# Fitting a minibinder to a Sphingobacterium helix-turn-helix regulator

How does a small protein cover a row of greasy side chains while accommodating the charges beside them? The site on this target, a helix-turn-helix transcriptional regulator from Sphingobacterium, mixes leucines and isoleucines with glutamates and arginines. A 69-residue binder meets it with two helices.

Target sequence: MATQTENRDSNLALIGQRFKQFRKEKGITQEDLKEVGNAVVMSRIENGHRFPNPEILIYMANKYSMDINWLLTGITMKKSTSENSEILARLGLAEARLSELEKAAGIKTQS

Starting binder: DLSDLPFSLDDLARFIRFARSFIREFRSKLLNDEGFTSTRPDIIRYKAILEAIEAMLDFYMPEVKRANQ

Backbone model:
């Protein structure tokens, strides 16, 4: 029976497969991504040996419209129809969750 | 134990710093930029980044809480 470590390794492999699939379908080259990672980093991510760094995830979402929820879970996220007031509430919630994450991880950051 | 995570604490710190800076910027544009409307391409891009941040929080938070317990 698989352990939690083995399940995580299988999850990383699926993330890597989806990353590679997206990159190839969009025609994204290593040069296109050199700002956020070198070829070794990209190869490790795509082969499931490394979790994607936050800079890579944000870059792919921003520049290439990658659905990060799909990348991480395999499930396509419902499109957002949020109005500005709802977005402001989401920003407040995200800010609170970041503070909770910071505390849980025992790290200190300064904006 | 935090050594069990598939990502480093340095990754988390960089993520938190970026996300806080982004939230501050997005909130400011929503409140102060008279032409910042739901149809502008830059609000579409900002929404995409927010969705990425939320997805990353959904992934990171349970892993960190589990590793602490």
């Amino acid at each position: 029976m698989a352990t939690q470590t083995e399940n995580r390794d299988s999850n990383l492999a699926l993330i890597g497969q989806r990353f590679k699939q997206f990159r190839k379908e969009k025609g994204i080259t290593q040069e296109d991504l050199k700002e956020v990672g070198n070829a070794v980093v990209m190869s490790r991510i795509e082969n499931g040996h490394r979790f994607p760094n936050p800079e890579i995830l944000i870059y792919m979402a921003n520049k290439y419209s990658m659905d990060i929820n799909w990348l991480l879970t395999g499930i396509t996220m419902k499109k957002s129809t949020s109005e500005n007031s709802e977005i402001l509430a989401r920003l407040g919630l995200a800010e609170a969750r970041l503070s909770e994450l910071e505390k849980a991880a025992g790290i200190k950051t300064q904006s | 134990d935090l050594s069990d995570l598939p990502f480093s604490l340095d990754d988390l710190a960089r993520f938190i710093r970026f996300a806080r800076s982004f939230i501050r910027e997005f909130r400011s544009k929503l409140l102060n930029d008279e032409g910042f409307t739901s149809t502008r391409p830059d609000i579409i891009r900002y929404k995409a980044i927010l969705e990425a941040i939320e997805a990353m929080l959904d992934f990171y938070m349970p892993e960190v809480k589990r590793a602490n317990q």

Nothing here is measured in a lab: every structure and every outcome is computed. Each variant makes two edits to the running best, initially the starting binder. Edited residues always belong to the binder.

## The flank at target Pro54 and the edge at target Asn84

Variant 1 changes Phe15 to Tyr and Arg45 to Lys. Phe15 touches target Pro54, Leu98 and Leu101, while Arg45 hydrogen-bonds to target Asn62. Which way does affinity move?

Prediction: Nowhere; it stays about put. The binder shifts, Tyr15 keeps only target Leu98, and Lys45 has no steady partner. New contacts elsewhere may offset the losses.

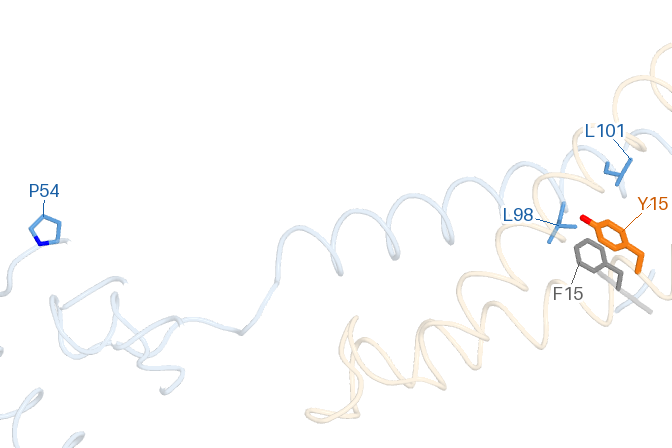
Phe15 to Tyr, with the old side chain gray, the new one orange, and target Pro54, Leu98 and Leu101 blue. Each close-up shows one of several predicted models, with close polar atoms joined by dashes; some don't hold up in repeat predictions, and the text doesn't count them.

Variant 2 changes Glu34 to Pro and Ile43 to Met. Glu34 sits in a loop without a lasting target contact, and Ile43 grazes target Asn84. Does this weaken or strengthen binding?

Prediction: Neither; it holds steady. Pro34 stays unengaged and Met43 only brushes target Asn84 and Ile87, so both positions seem peripheral.

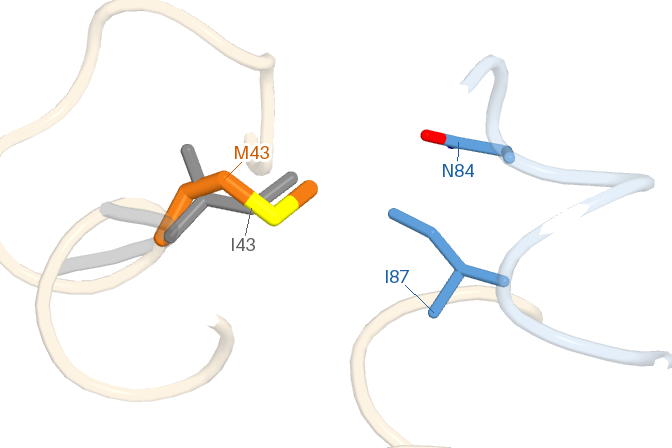
Ile43 to Met beside target Asn84 and Ile87.

Variant 3 changes Arg14 to Tyr and Arg24 to Met in the first helix. Arg14 forms a salt bridge with target Glu55, and Arg24 has no regular partner. Does the binder bind better?

Prediction: No, about the same. Tyr14 lies against target Pro54 and Glu55, perhaps making up for the lost charge pair. The starting binder remains the running best.

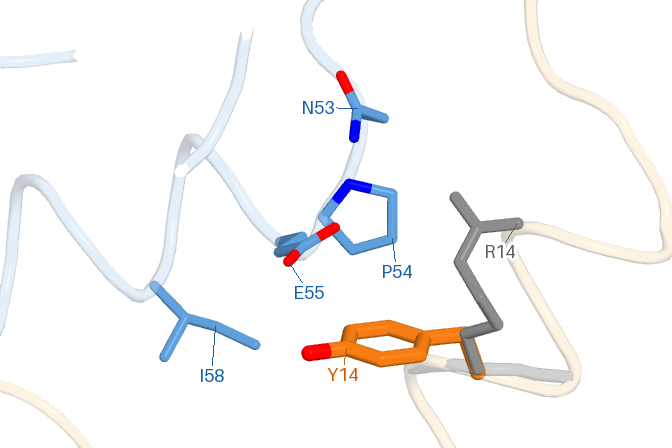
Arg14 to Tyr with target Asn53, Pro54, Glu55 and Ile58.

## Along the target's leucine-rich helix

Variant 4 changes Arg40 to Leu and Leu57 to Ile in the second helix. Arg40 makes no stable contact, while binder Leu57 rests on target Ala94, Arg97 and Leu98. What is this likely to do to binding?

Prediction: Likely enhance it. Ile57 keeps the same three partners and Leu40 has none. Elsewhere, binder Leu12 gains target Leu101 and Ile107, and binder Glu54 pairs with target Lys79, though a few contacts lapse. Isoleucine branches nearer the backbone and may adjust the fit, but either edit could be responsible. Both carry forward in the new running best.

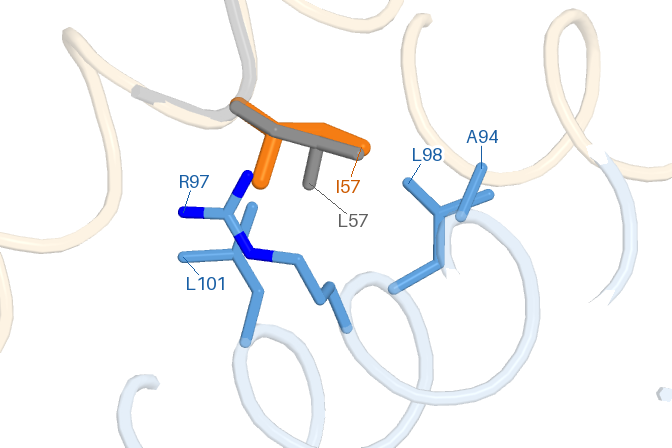
Leu57 to Ile among target Ala94, Arg97, Leu98 and Leu101.

Variant 5 changes Phe26 to Tyr and Leu30 to Ala, late in the first helix. Phe26 covers target Ile87 and Leu91, and Leu30 covers target Ile87 and Leu88. Does this tend to improve or spoil binding?

Prediction: It tends to spoil it. Tyr26 keeps its partners, adds target Leu88 and hydrogen-bonds to target Asn84, but Ala30 reaches only Leu88. The cost may come from lost nonpolar cover, from a hydroxyl in greasy surroundings, or both.

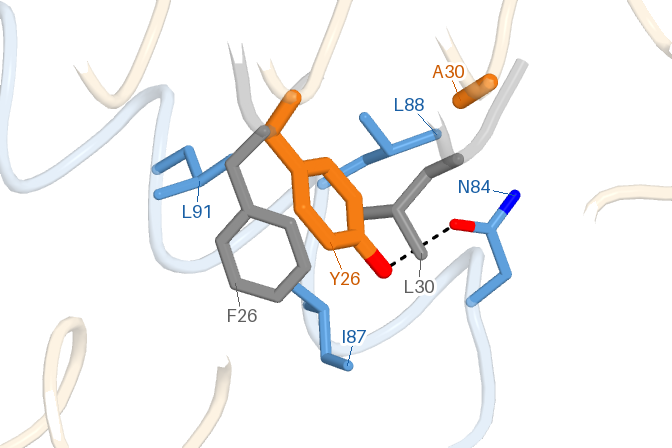
Phe26 to Tyr and Leu30 to Ala against target Asn84, Ile87, Leu88 and Leu91.

Variant 6 changes Ile49 to Gln and Asp58 to Ser in the second helix. Ile49 touches target Asn62, and Asp58 forms a salt bridge with target Arg97. Does this compromise binding relative to the running best?

Prediction: No, it roughly matches it. Gln49 meets target Ile58 and Asn62, and Ser58 hydrogen-bonds to Arg97. A neutral polar partner appears to suffice for that arginine.

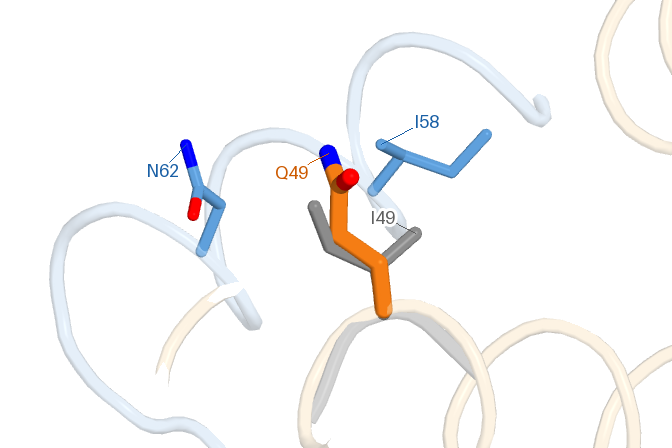
Ile49 to Gln beside target Ile58 and Asn62.

Variant 7 changes Phe15 to Tyr and Ala19 to Ser. Both old residues contact target Leu98, and Phe15 also reaches target Pro54. In which direction does affinity move?

Prediction: Downward. Ser19 still meets target Leu98, but Tyr15 hardly does, and several contacts with target Pro54 disappear. Since Tyr15 is tolerated in variant 1, suspicion falls on the polar serine facing a leucine, although the two backgrounds differ.

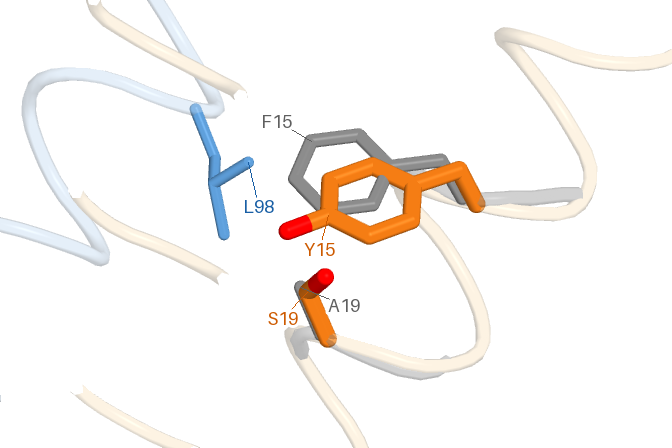
Phe15 to Tyr and Ala19 to Ser near target Leu98, with the old binder overlaid on the new pose.

Variant 8 changes Leu30 to Ile and Glu51 to Asp. Leu30 lies on target Ile87 and Leu88, while Glu51 skims target Lys79 and Arg90. Does binding weaken or strengthen?

Prediction: Neither; it is steady. Ile30 keeps both partners and adds target Asn84, probably preserving the nonpolar cover. Asp51 forms a salt bridge with target Arg90, without evident benefit.

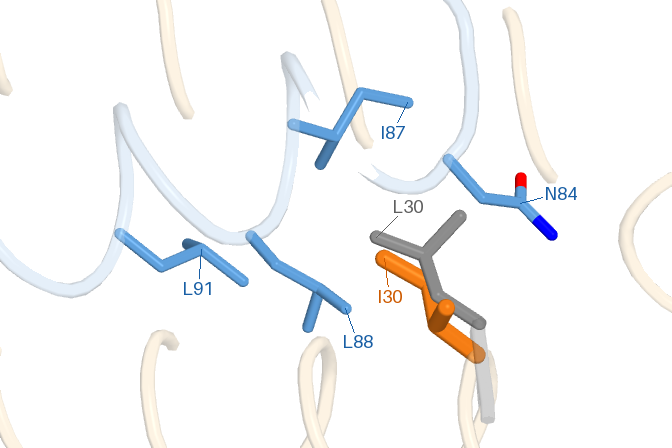
Leu30 to Ile with target Asn84, Ile87, Leu88 and Leu91.

## The patch around target Ile58

Variant 9 changes Arg17 to Lys and Phe18 to Tyr. These first-helix neighbours touch target Thr109 and Ile58, respectively. Does the binder hold the target better?

Prediction: No, binding stays about the same. Lys17 only grazes target Thr109, while Tyr18 stays on target Ile58. Retaining a positive charge and an aromatic ring probably limits the disturbance.

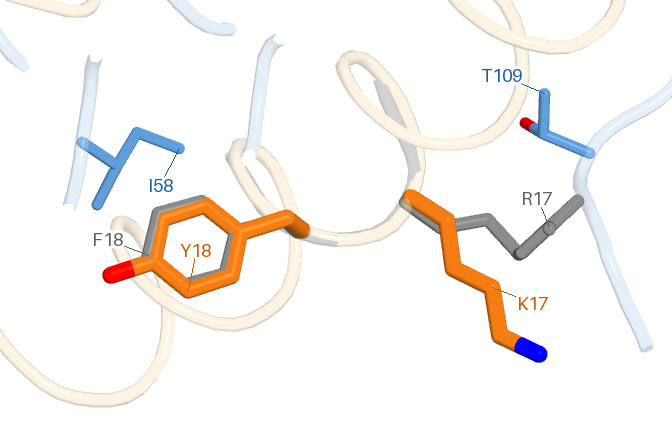
Arg17 to Lys and Phe18 to Tyr with target Ile58 and Thr109.

Variant 10 changes Phe18 to Glu and Phe59 to Lys. Phe18 leans on target Ile58, and Phe59, in the second helix, on target Phe51 and Leu72. What is the likely effect on binding?

Prediction: Likely next to nothing. Neither new residue holds a contact, and links to target Pro54 and Glu55 are lost. Binder Leu2 gains target Ala105 and binder Lys47 pairs with target Glu83, but the contacts do not readily explain such tolerance.

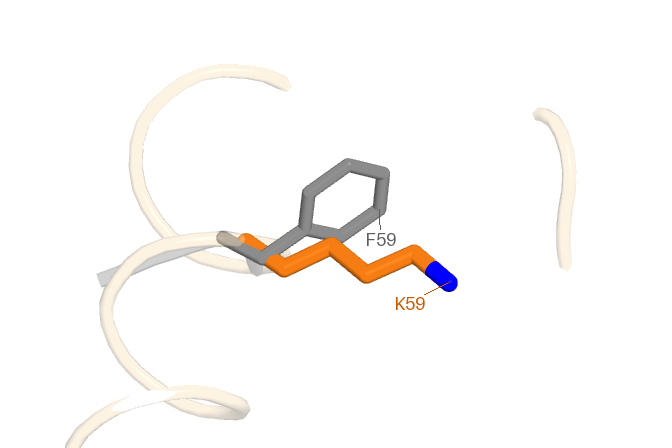
Phe59 to Lys, with the old binder overlaid on the new pose and no target residue near enough to draw.

## Around target Leu98 and Leu101

Variant 11 changes Ala19 to Asp and Ile57 to Glu. Both old residues touch target Leu98, and Ile57 also meets target Ala94 and Arg97. Do these edits tend to improve or spoil binding?

Prediction: They tend to spoil it, severely. The pose changes and Asp19 scarcely reaches target Leu98. Glu57 pairs with target Arg97 and touches Leu101, but leaves Ala94 and Leu98. Carboxylates are costly to strip of water, so they probably suit this nonpolar patch poorly, even with a salt bridge.

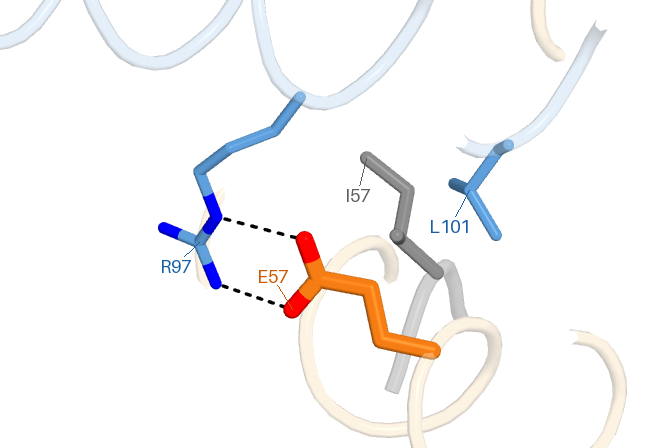
Ile57 to Glu near target Arg97 and Leu101, with the old binder overlaid on the new pose.

Variant 12 changes Asp4 to Gln and Leu12 to Val. Asp4, in the opening loop, brushes target Arg8, and binder Leu12 sits against target Leu101 and Ile107. Is binding compromised relative to the running best?

Prediction: Yes, it is. Val12 keeps both partners, and the Gln4 backbone hydrogen-bonds to target Arg8. The contacts leave the decline unexplained, though the shorter valine may fit less snugly.

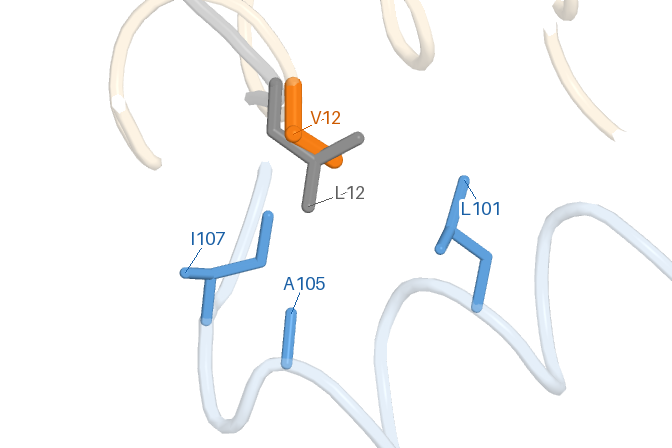
Leu12 to Val beside target Leu101, Ala105 and Ile107.

Variant 13 changes Ala19 to Met and Phe26 to Met. Ala19 faces target Leu98, and Phe26 spans target Ile87 and Leu91. Which way does affinity go?

Prediction: Sharply downward. Met19 still touches target Leu98, Met26 keeps only target Leu91, and the binder shifts, losing contacts with target Pro54 and Glu55. Methionine is nonpolar, so shape is the likelier problem: too much bulk at 19, a missing ring at 26, or both.

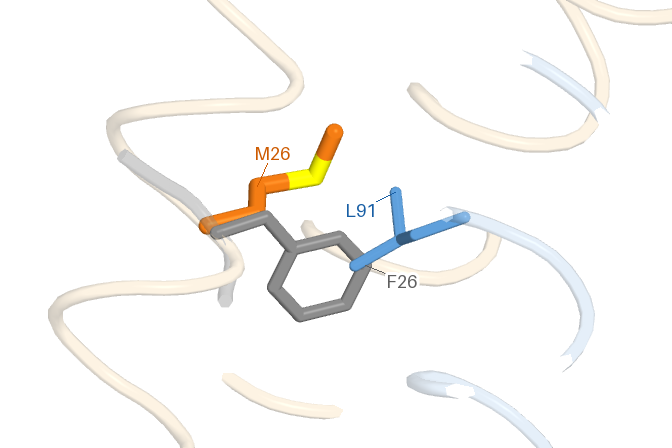
Phe26 to Met near target Leu91, with the old binder overlaid on the new pose.

Variant 14 changes Phe18 to Tyr and Met61 to Arg. Phe18 touches target Ile58, and Met61 lies along target Arg97, Glu100 and Leu101. Does this weaken or strengthen binding?

Prediction: Neither; it stays about level. Arg61 remains against target Arg97 and Leu101 and forms a salt bridge with Glu100. That attraction may balance repulsion from Arg97. Tyr18 again keeps target Ile58.

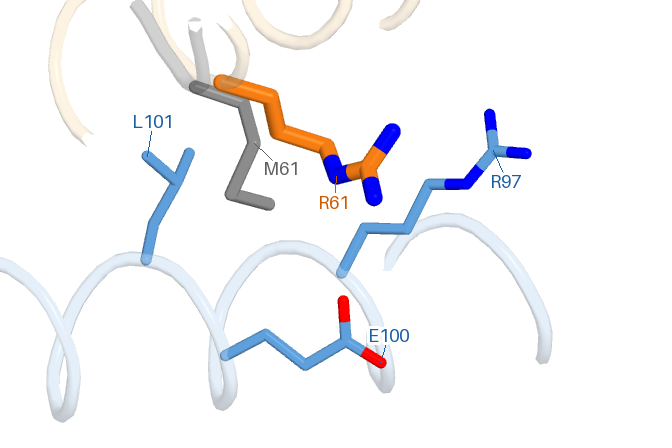
Met61 to Arg among target Arg97, Glu100 and Leu101.

## Around target Asn84 and Ile87

Variant 15 changes Pro6 to Phe and Leu30 to Tyr. Pro6, in the opening loop, touches target Arg8, and Leu30 rests on target Ile87 and Leu88. Does the binder bind better?

Prediction: Yes, binding goes up. Phe6 settles against target Leu12 and Phe51. Tyr30 keeps both partners, adds target Asn84 and hydrogen-bonds to its backbone. Either ring may help by burying more surface, and their contributions cannot be separated. Both edits carry forward in the new running best.

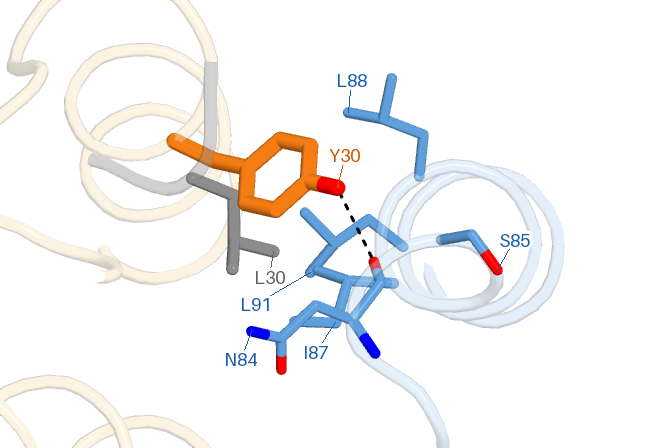
Leu30 to Tyr with target Asn84, Ser85, Ile87, Leu88 and Leu91.

Variant 16 changes Arg14 to Leu and Phe26 to Ala. Arg14 pairs with target Glu55, and Phe26 covers target Ile87 and Leu91. What is this likely to do to binding?

Prediction: Likely diminish it greatly. Leu14 has no steady partner, Ala26 retains only target Leu91, and binder Arg27 loses its salt bridge to target Glu95. Because variant 3 tolerates losing Arg14, the missing ring is the likelier cause.

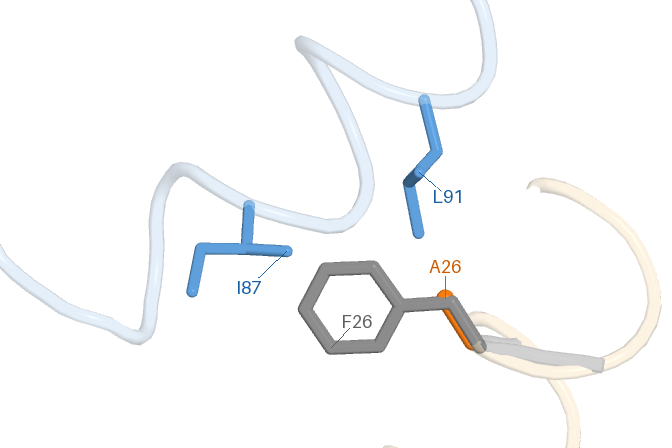
Phe26 to Ala beside target Ile87 and Leu91.

Variant 17 changes Glu34 to Pro and Ile43 to Met on the current running best. Glu34 still lacks a partner, while Ile43 now rests on target Ile87. Does this compromise binding?

Prediction: No, it about matches the running best. Pro34 stays unengaged and Met43 lightly touches target Asn84 and Ile87, again suggesting minor roles. Neither edit is kept.

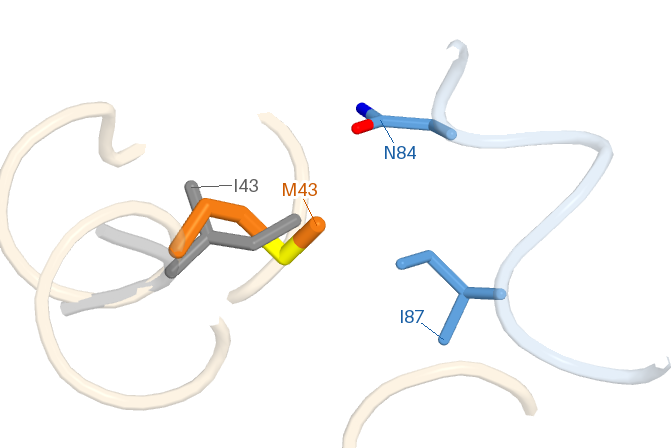
Ile43 to Met near target Asn84 and Ile87.

## The whole interface

The overall best is variant 15, which carries Pro6 to Phe, Leu30 to Tyr, Arg40 to Leu and Leu57 to Ile. It is predicted to bind far better than the starting binder, with a confidently modelled interface.

Final binder: DLSDLFFSLDDLARFIRFARSFIREFRSKYLNDEGFTSTLPDIIRYKAILEAIEAMIDFYMPEVKRANQ

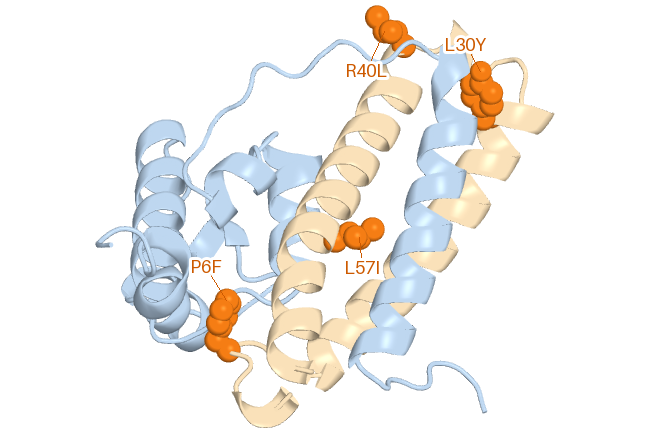
The final complex, with the target pale blue, the binder pale orange, and side chains that differ from the start as orange spheres.

The predictions favor a closely fitted nonpolar face along target Ile87, Leu91, Leu98 and Leu101. Since edits come in pairs, each position's role is an inference. On the binder, the strongest signals are for tiny Ala19 and aromatic Phe26, as every variant replacing either fares worse. The predictions also favor isoleucine at 57, leucine over valine at 12, and a substantial side chain at 30, with Tyr30 and Phe6 together doing best.

Around that core, binder Arg20, Arg27, Glu54 and Lys65 form modelled salt bridges with target Glu102, Glu95, Arg90 and Glu100, respectively, though no edit tests them. Binder positions 18, 43, 49, 58, 59 and 61 appear more forgiving. The predictions argue against polarity or bulk at 19, removing the ring at 26, trimming 30 to alanine, and placing a negative charge at 57, where the binder meets target Leu98.